The target is a DUF1579 domain-containing protein from Actinomycetota, possibly a single domain of it.

Target sequence: MPDDASALEPLIGTWDIEASAPGGEWSGTGRTTFEWLLGHAFVLERSAVDHPDAPDSHAVVAPAAEGHGWTQHYFDSRGVVRLYEMGFDGREWTLLRRTPDFSPLSFHQRYVGTFSEDGGVIDGQWEMSDDGAEWRSDFRLTYRRVR

Starting nanobody, numbered sequentially along the chain: QVQLQESGGGLVAAGGSLRLSCAASGNVSIIQTVGWYRQAPGKERELVASITSDGYTKYADSVKGRFTISRDNAKNTVYLAMASLKPEDTAVYYCAASRSGSIFAFLGNEGAYNYWGQGTQVTVSS

Co-folded model of the target and the binder:
């Protein structure tokens, strides 16, 4: 049974994003929006990094074809296309890529983020793995709700 | 622990071509992004090109169409093919590698690059 898309309501809105190295060596900022698409059938994410050469990206969150959860379909202006398994339980948001999709699987990726109690902050990080089992921090990614 | 060794630099006439190589050794499996940087006398170091482990590339506007970055995973080597060289391309060229697959490494954020070669001189004469 696919999960009800209405469960994704806490993501809807506009967020300022901040990325940083785990050791603080660099940081970057941007903005992302989540909005309902085709009524409430899907969620459209649009993201922009504050850099003149950064590719713009879109993603569509759809119910998983089988089982529980969702799939995030990611696209950016470089022509990158990726699929992430997405989980969300109202507090923890996860994205996982360990399966070949439209791109070679040269590394595995995972995001794990936790919503604050008021829903205004998502504090998380991207992680990488060479083998899908041992994970290392890549960078922190925090979302702070604008509206 | 990754070591990077550049080669292929030298003196070339304007309009000519060179191919730089960056051979990686050590724990190379952790490398997710490779960039070529250059630093001309009196200027700040700038990204010339970057390539992700799955083959996506970025170029500085000043070299777009003339330079090509590529990688040979079997040899753990990244190349910078430079064509139609100009005196303005004169610089020390550095290979750098990042453990990060993030957009920030791809865009050339120097802080995302963990390993650097010693550099190779490219001099373009008129």
């Amino acid at each position: 049974m696919p999960d009800d898309a209405s469960a994704l309501e806490p993501l809807i809105g506009t967020w300022d994003i901040e990325a940083s190295a785990p050791g603080g060596e660099w940081s970057g900022t941007g903005r992302t929006t989540f909005e309902w698409l085709l009524g409430h059938a899907f969620v459209l994410e649009r993201s922009a990094v504050d850099h003149p050469d950064a590719p713009d990206s879109h993603a569509v969150v759809a119910p998983a074809a089988e089982g529980h959860g969702w799939t995030q379909h990611y696209f950016d202006s470089r022509g990158v296309v990726r699929l992430y398994e997405m989980g969300f339980d109202g507090r923890e948001w996860t994205l996982l890529r360990r399966t070949p999709d439209f791109s070679p699987l040269s590394f595995h990726q995972r995001y794990v983020g936790t919503f604050s109690e008021d829903g205004g902050v998502i504090d998380g990080q991207w992680e990488m793995s060479d083998d899908g089992a041992e994970w290392r921090s890549d960078f922190r990614l925090t979302y702070r709700r604008v509206r | 622990q990754v070591q990077l060794q550049e080669s292929g630099g030298g003196l070339v006439a304007a309009g000519g071509s060179l191919r730089l190589s960056c051979a990686a050794s050590g724990n190379v499996s952790i490398i997710q992004t490779v960039g070529w940087y250059r630093q001309a006398p009196g200027k700040e170091r700038e990204l010339v090109a970057s390539i992700t482990s799955d083959g996506y590339t970025k170029y500085a506007d000043s070299v777009k169409g003339r330079f090509t970055i590529s990688r040979d995973n079997a040899k753990n080597t990244v190349y910078l093919a430079m064509a139609s060289l100009k005196p303005e391309d004169t610089a020390v060229y550095y290979c750098a590698a990042s453990r990060s697959g993030s957009i920030f490494a791809f865009l050339g954020n120097e802080g995302a690059y963990n390993y650097w070669g010693q550099g190779t001189q490219v001099t373009v004469s008129s």

All structures and binding outcomes here are computed predictions, and none has been measured.

## Mutant 1

With Tyr56→Ser, Ser100→Gly and Gly111→Pro, affinity probably sinks far below that of the parent sequence, and no reliable pose emerges. In the parent, Tyr56 in CDR2 rests against target Val80, while in CDR3 Ser100 hydrogen-bonds to target Asp138 and Gly111 grazes target Glu25 and Trp26. The lost ring, the lost hydroxyl or the stiffer backbone could each be responsible.

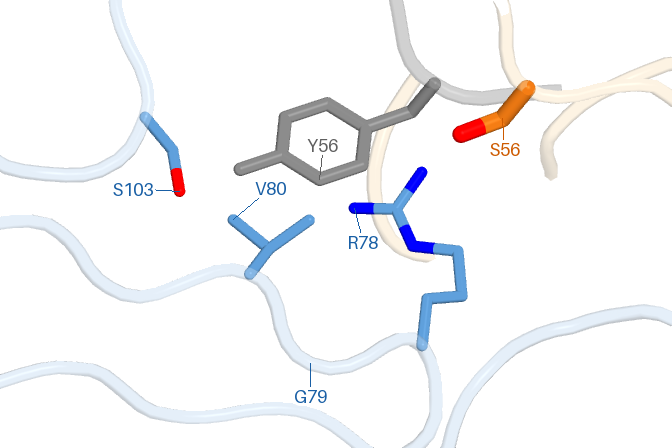
Tyr56→Ser near target Arg78, Val80 and Ser103, with the old side chain gray, the new one orange and target residues blue. These views use one predicted model apiece and draw its polar contacts as dashes; the description keeps to bonds found in a majority of the models.

## Mutant 2

Ser102→Thr in CDR3 is predicted to weaken binding. Threonine keeps serine's contact with target Phe139 and also reaches target Trp26, but the backbone hydrogen bond between binder Arg99 and target Arg136 disappears. The added methyl may nudge the loop out of place.

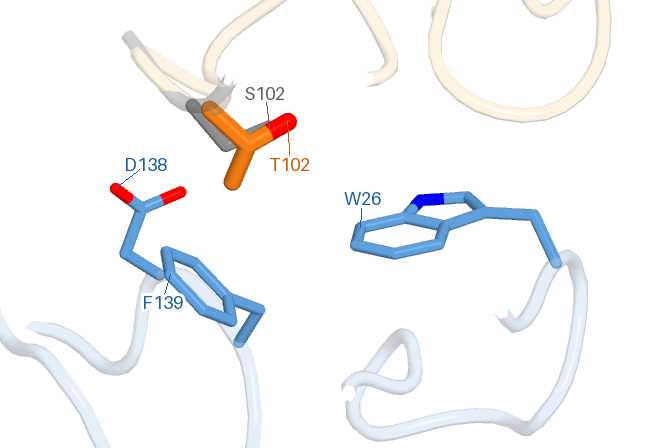
Ser102→Thr beside target Trp26, Asp138 and Phe139.

## Mutant 3

For Ser102→Gly, Phe104→Tyr and Ala112→Ile, modelled affinity declines steeply. The mutant cannot be placed with confidence. The parent's Phe104 sits among target Ala19, Trp26, Gly28 and Val49, a nonpolar pocket that may not welcome a hydroxyl. Glycine also removes the side chain touching target Phe139, and isoleucine adds bulk where alanine meets target Trp26, so the cause is unresolved.

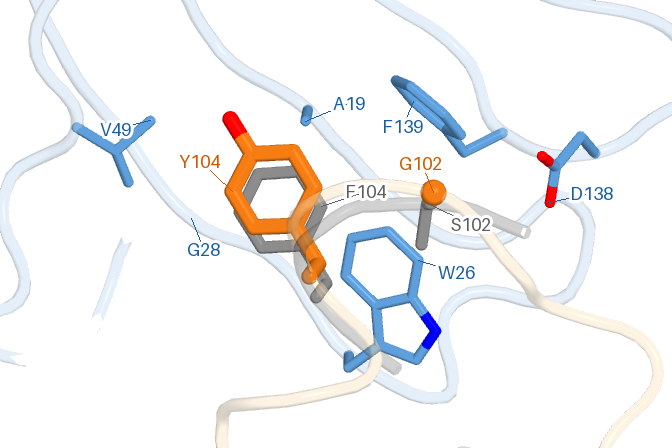
Phe104→Tyr and Ser102→Gly among target Ala19, Trp26, Val49 and Phe139.

## Mutant 4

With Ser53→Thr, Ser102→Pro and Leu107→Ala, affinity probably falls well below the parent's, and the pose becomes uncertain. In the parent, Ser53 in CDR2 hydrogen-bonds to target Ser106, and Leu107 in CDR3 lies against target His51, Asp53 and Ala54. Alanine would cover less of that surface, and proline could bend the loop beside target Phe139, but their effects cannot be separated.

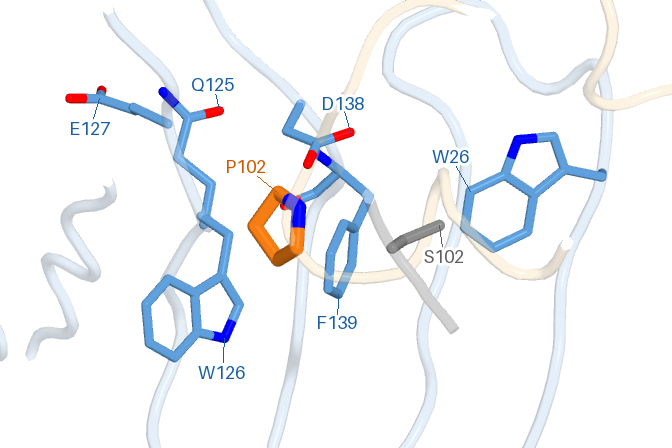
Ser102→Pro, overlaid on the parent's pose, near target Trp26, Asp138 and Phe139.

## Mutant 5

Phe104→Asp is predicted to weaken binding greatly, leaving no dependable pose. This lone replacement puts a short, charged side chain where a ring fills the pocket of target Ala19, Trp26, Gly28 and Val49. Lost packing and the cost of burying a carboxylate are the likely reasons.

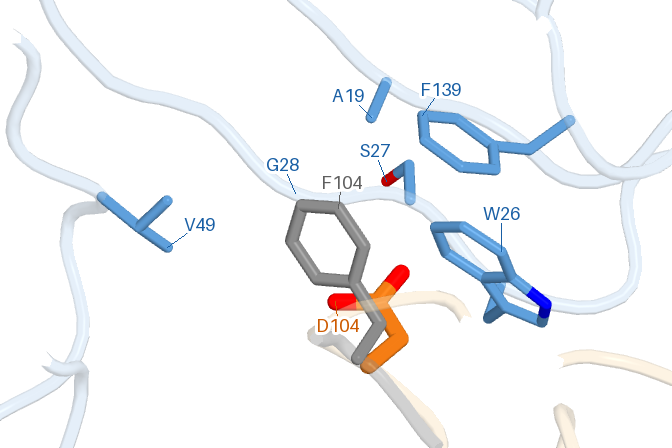
Phe104→Asp, overlaid on the parent's pose, among target Ala19, Trp26, Gly28 and Val49.

## Mutant 6

For Ser102→Ala, computed affinity declines. Alanine loses serine's contact with target Phe139 and finds no stable substitute. Binder Asp54 and Ser100 gain packing against target Leu105 and Asp138, respectively, but the hydrogen bonds from binder Ser53 to target Ser106 and from binder Arg99 to target Arg136 are lost. Serine's small size and hydroxyl together may help seat the loop.

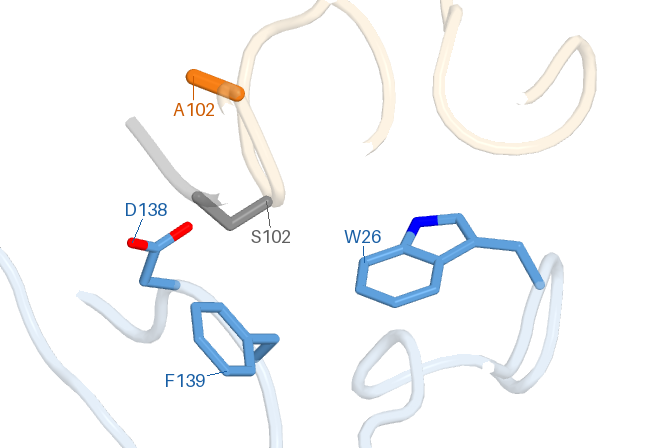
Ser102→Ala beside target Trp26, Asp138 and Phe139.

## Mutant 7

With Phe106→Gln in CDR3, affinity probably drops far beneath the parent's. Glutamine hydrogen-bonds to target Arg78, where phenylalanine packed, and binder Arg99 again loses its backbone bond to target Arg136. An aromatic face can engage arginine through cation–π attraction, which an exposed hydrogen bond may replace poorly.

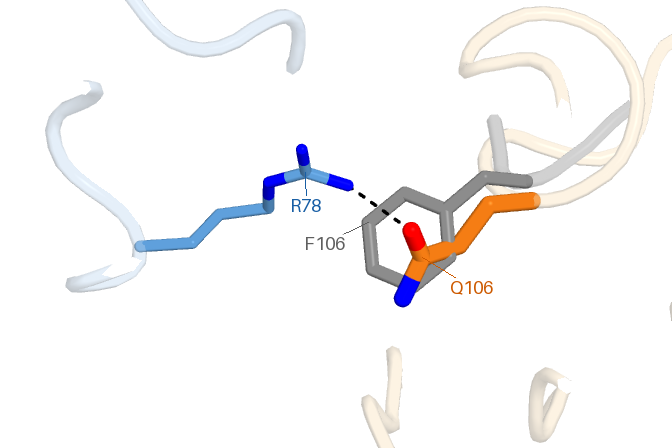
Phe106→Gln beside target Arg78.

## Mutant 8

Asp54→Ser, Arg99→Lys and Gly101→Arg together are predicted to weaken binding sharply, and no trustworthy pose results. Serine cannot make Asp54's salt bridge from CDR2 to target Arg82. In CDR3, lysine keeps a positive charge near target Arg136, while arginine adds another, with considerable bulk, where glycine only brushes target Met128 and Asp138. No one replacement can be singled out.

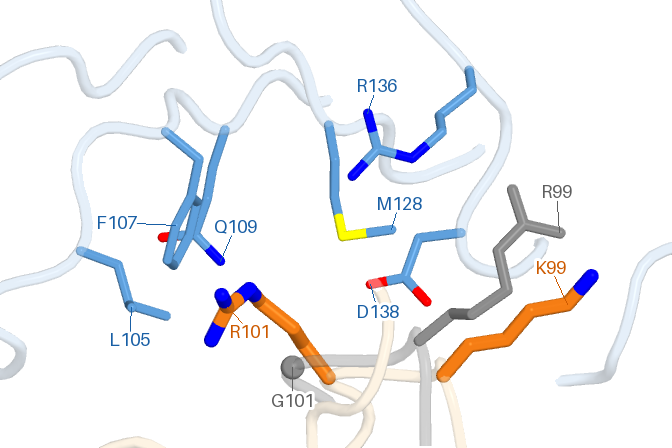
Gly101→Arg and Arg99→Lys near target Phe107, Met128, Arg136 and Asp138.

## Mutant 9

For Asn109→Gly in CDR3, expected affinity declines greatly. The parent's asparagine leans on target Trp26, whereas the mutant has no well-defined pose. Glycine removes the side chain and frees the backbone, so a looser loop may matter as much as that contact.

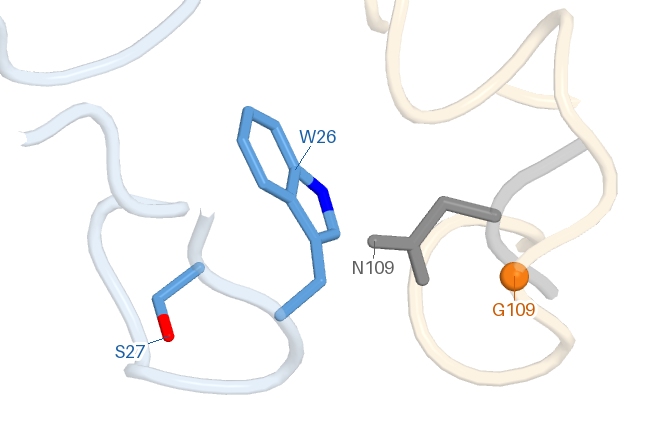
Asn109→Gly near target Trp26 and Ser27.

## Mutant 10

With Gly101→Ala in CDR3, affinity probably rises above the parent's. Where glycine makes only glancing contact, alanine nestles against target Phe107 and Met128, and its backbone hydrogen-bonds to target Asp138. The methyl plausibly fills a small hydrophobic gap while steadying the loop.

Binder Asn109 also gains a hydrogen bond to the backbone of target Ser27, and binder Asp54 meets target Leu105, although binder Ser53 loses its bond to target Ser106. This mutant becomes the parent sequence.

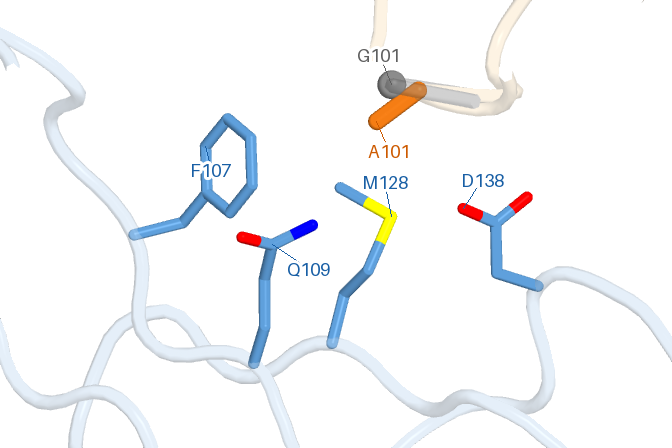
Gly101→Ala beside target Phe107, Met128 and Asp138.

## Mutant 11

Thr33→Val, Phe106→Trp and Asn109→Tyr together are predicted to strengthen binding. Position 33, in CDR1, has no consistent target contact before or after. Tryptophan keeps the packing against target Arg78 and offers it a broader ring. Tyrosine trades the hydrogen bond to target Ser27 for packing against target His51, and binder Asp54 loses touch with target Leu105.

Either new ring could help, but neither is tested alone. All three replacements join Ala101 in the parent sequence.

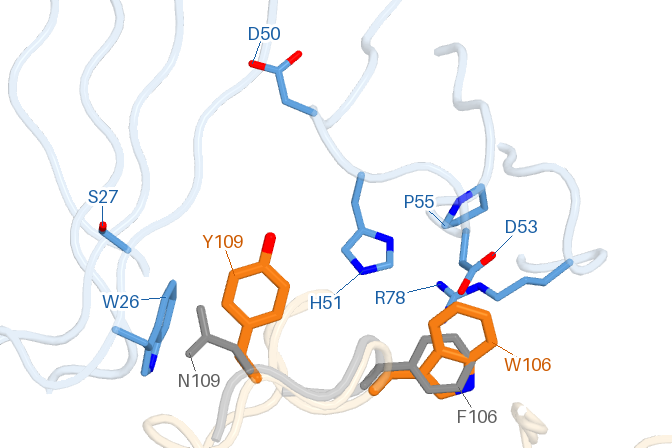
Asn109→Tyr and Phe106→Trp near target Trp26, Ser27, His51 and Arg78.

## Mutant 12

For Ile30→Val, Asp54→Asn and Ala112→Pro, modelled affinity falls steeply, with no convincing pose. Ile30 in CDR1 only skims target Arg136 in the parent. Asparagine removes the charge that pairs with target Arg82, and proline constrains the backbone beside target Trp26. As in mutant 8, losing the salt bridge is a plausible cause but is not isolated.

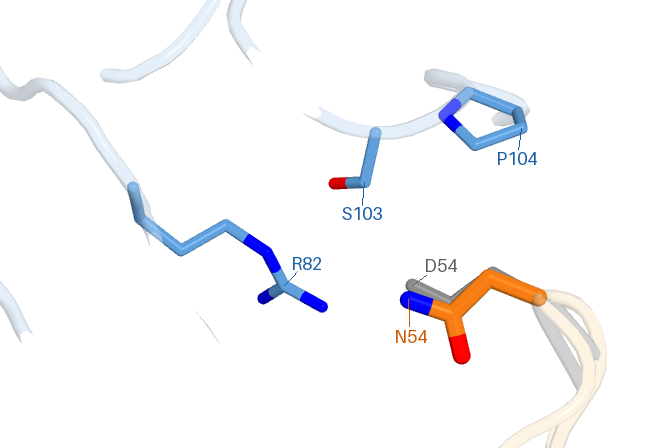
Asp54→Asn, overlaid on the parent's pose, near target Arg82, Ser103 and Pro104.

## Mutant 13

With Ser102→Phe, Phe104→Trp and Leu107→Thr, affinity probably sinks far below the parent's, and the mutant's placement is unreliable. Ser102 now touches both target Trp26 and Phe139 in the parent, and Phe104 also meets target Trp26, so two larger rings may crowd each other. Threonine also has less reach than leucine toward target His51, Asp53 and Ala54.

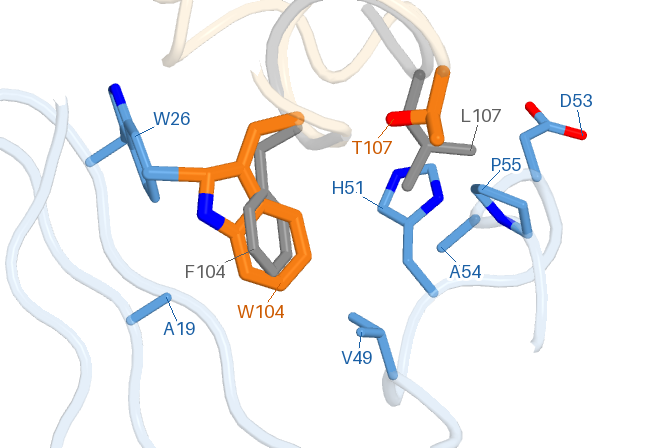
Phe104→Trp and Leu107→Thr near target Ala19, Trp26, Val49, His51 and Asp53.

## Mutant 14

Ser102→Phe alone is predicted to weaken binding. The ring keeps serine's contacts with target Trp26 and Phe139 and extends to target Ala19, while binder Phe104 leaves that alanine and touches target Ser27. The two rings appear to compete for one pocket. The loss is milder than in mutant 13, suggesting that Trp104, Thr107 or both add to the cost there.

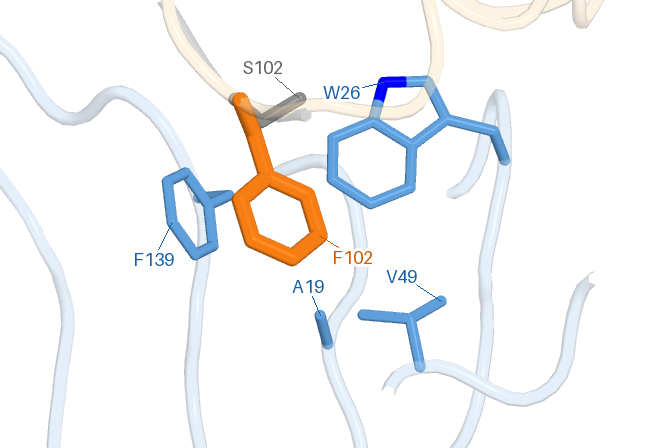
Ser102→Phe among target Ala19, Trp26, Val49 and Phe139.

## Mutant 15

For Leu107→Tyr, computed affinity declines sharply. Tyrosine touches the same target residues as leucine, His51, Asp53 and Ala54, but binder Lys58 in CDR2 loses its salt bridge to target Asp53. The larger ring may disturb that pairing. Binder Ser53 regains its bond to target Ser106, and binder Ile103 and Tyr109 reach target Val49 and Trp26, respectively, so contacts alone do not explain so large a loss.

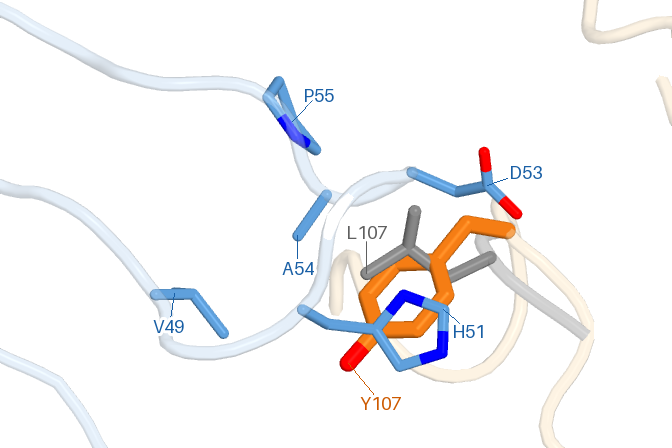
Leu107→Tyr beside target His51, Asp53 and Ala54.

## What the predictions favor

The best design is mutant 11, carrying Thr33→Val, Gly101→Ala, Phe106→Trp and Asn109→Tyr. It has a confidently modelled interface and is predicted to bind far better than the starting nanobody.

Final sequence: QVQLQESGGGLVAAGGSLRLSCAASGNVSIIQVVGWYRQAPGKERELVASITSDGYTKYADSVKGRFTISRDNAKNTVYLAMASLKPEDTAVYYCAASRSASIFAWLGYEGAYNYWGQGTQVTVSS

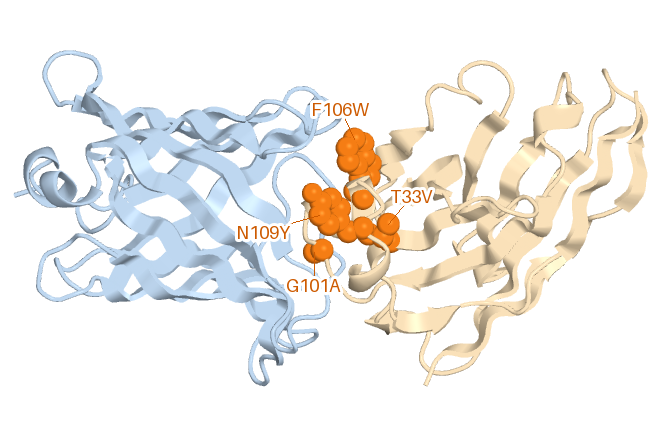
The final complex, with the target pale blue, the binder pale orange and side chains that differ from the start as orange spheres.

CDR3 carries most of the interface. The predictions favor alanine at binder position 101 against target Phe107 and Met128, serine at 102 beside target Trp26 and Phe139, and phenylalanine at 104 in the nonpolar pocket. They also favor an aromatic ring at 106 against target Arg78 and leucine at 107 against target His51, Asp53 and Ala54. Tyr109 and Val33 are supported only as a set with Trp106.

Around this core, the models retain salt bridges from binder Asp54 to target Arg82 and binder Lys58 to target Asp53, hydrogen bonds from binder Arg99 and Ser100 to target Arg136 and Asp138, and binder Tyr56 against target Val80. None of these binder residues is varied alone.

The clearest things to avoid are aspartate at 104, glutamine at 106, tyrosine at 107, glycine at 109, and threonine, alanine or phenylalanine at 102. Added contacts are a poor guide when they come with a displaced neighbor, a broken backbone hydrogen bond or a lost salt bridge.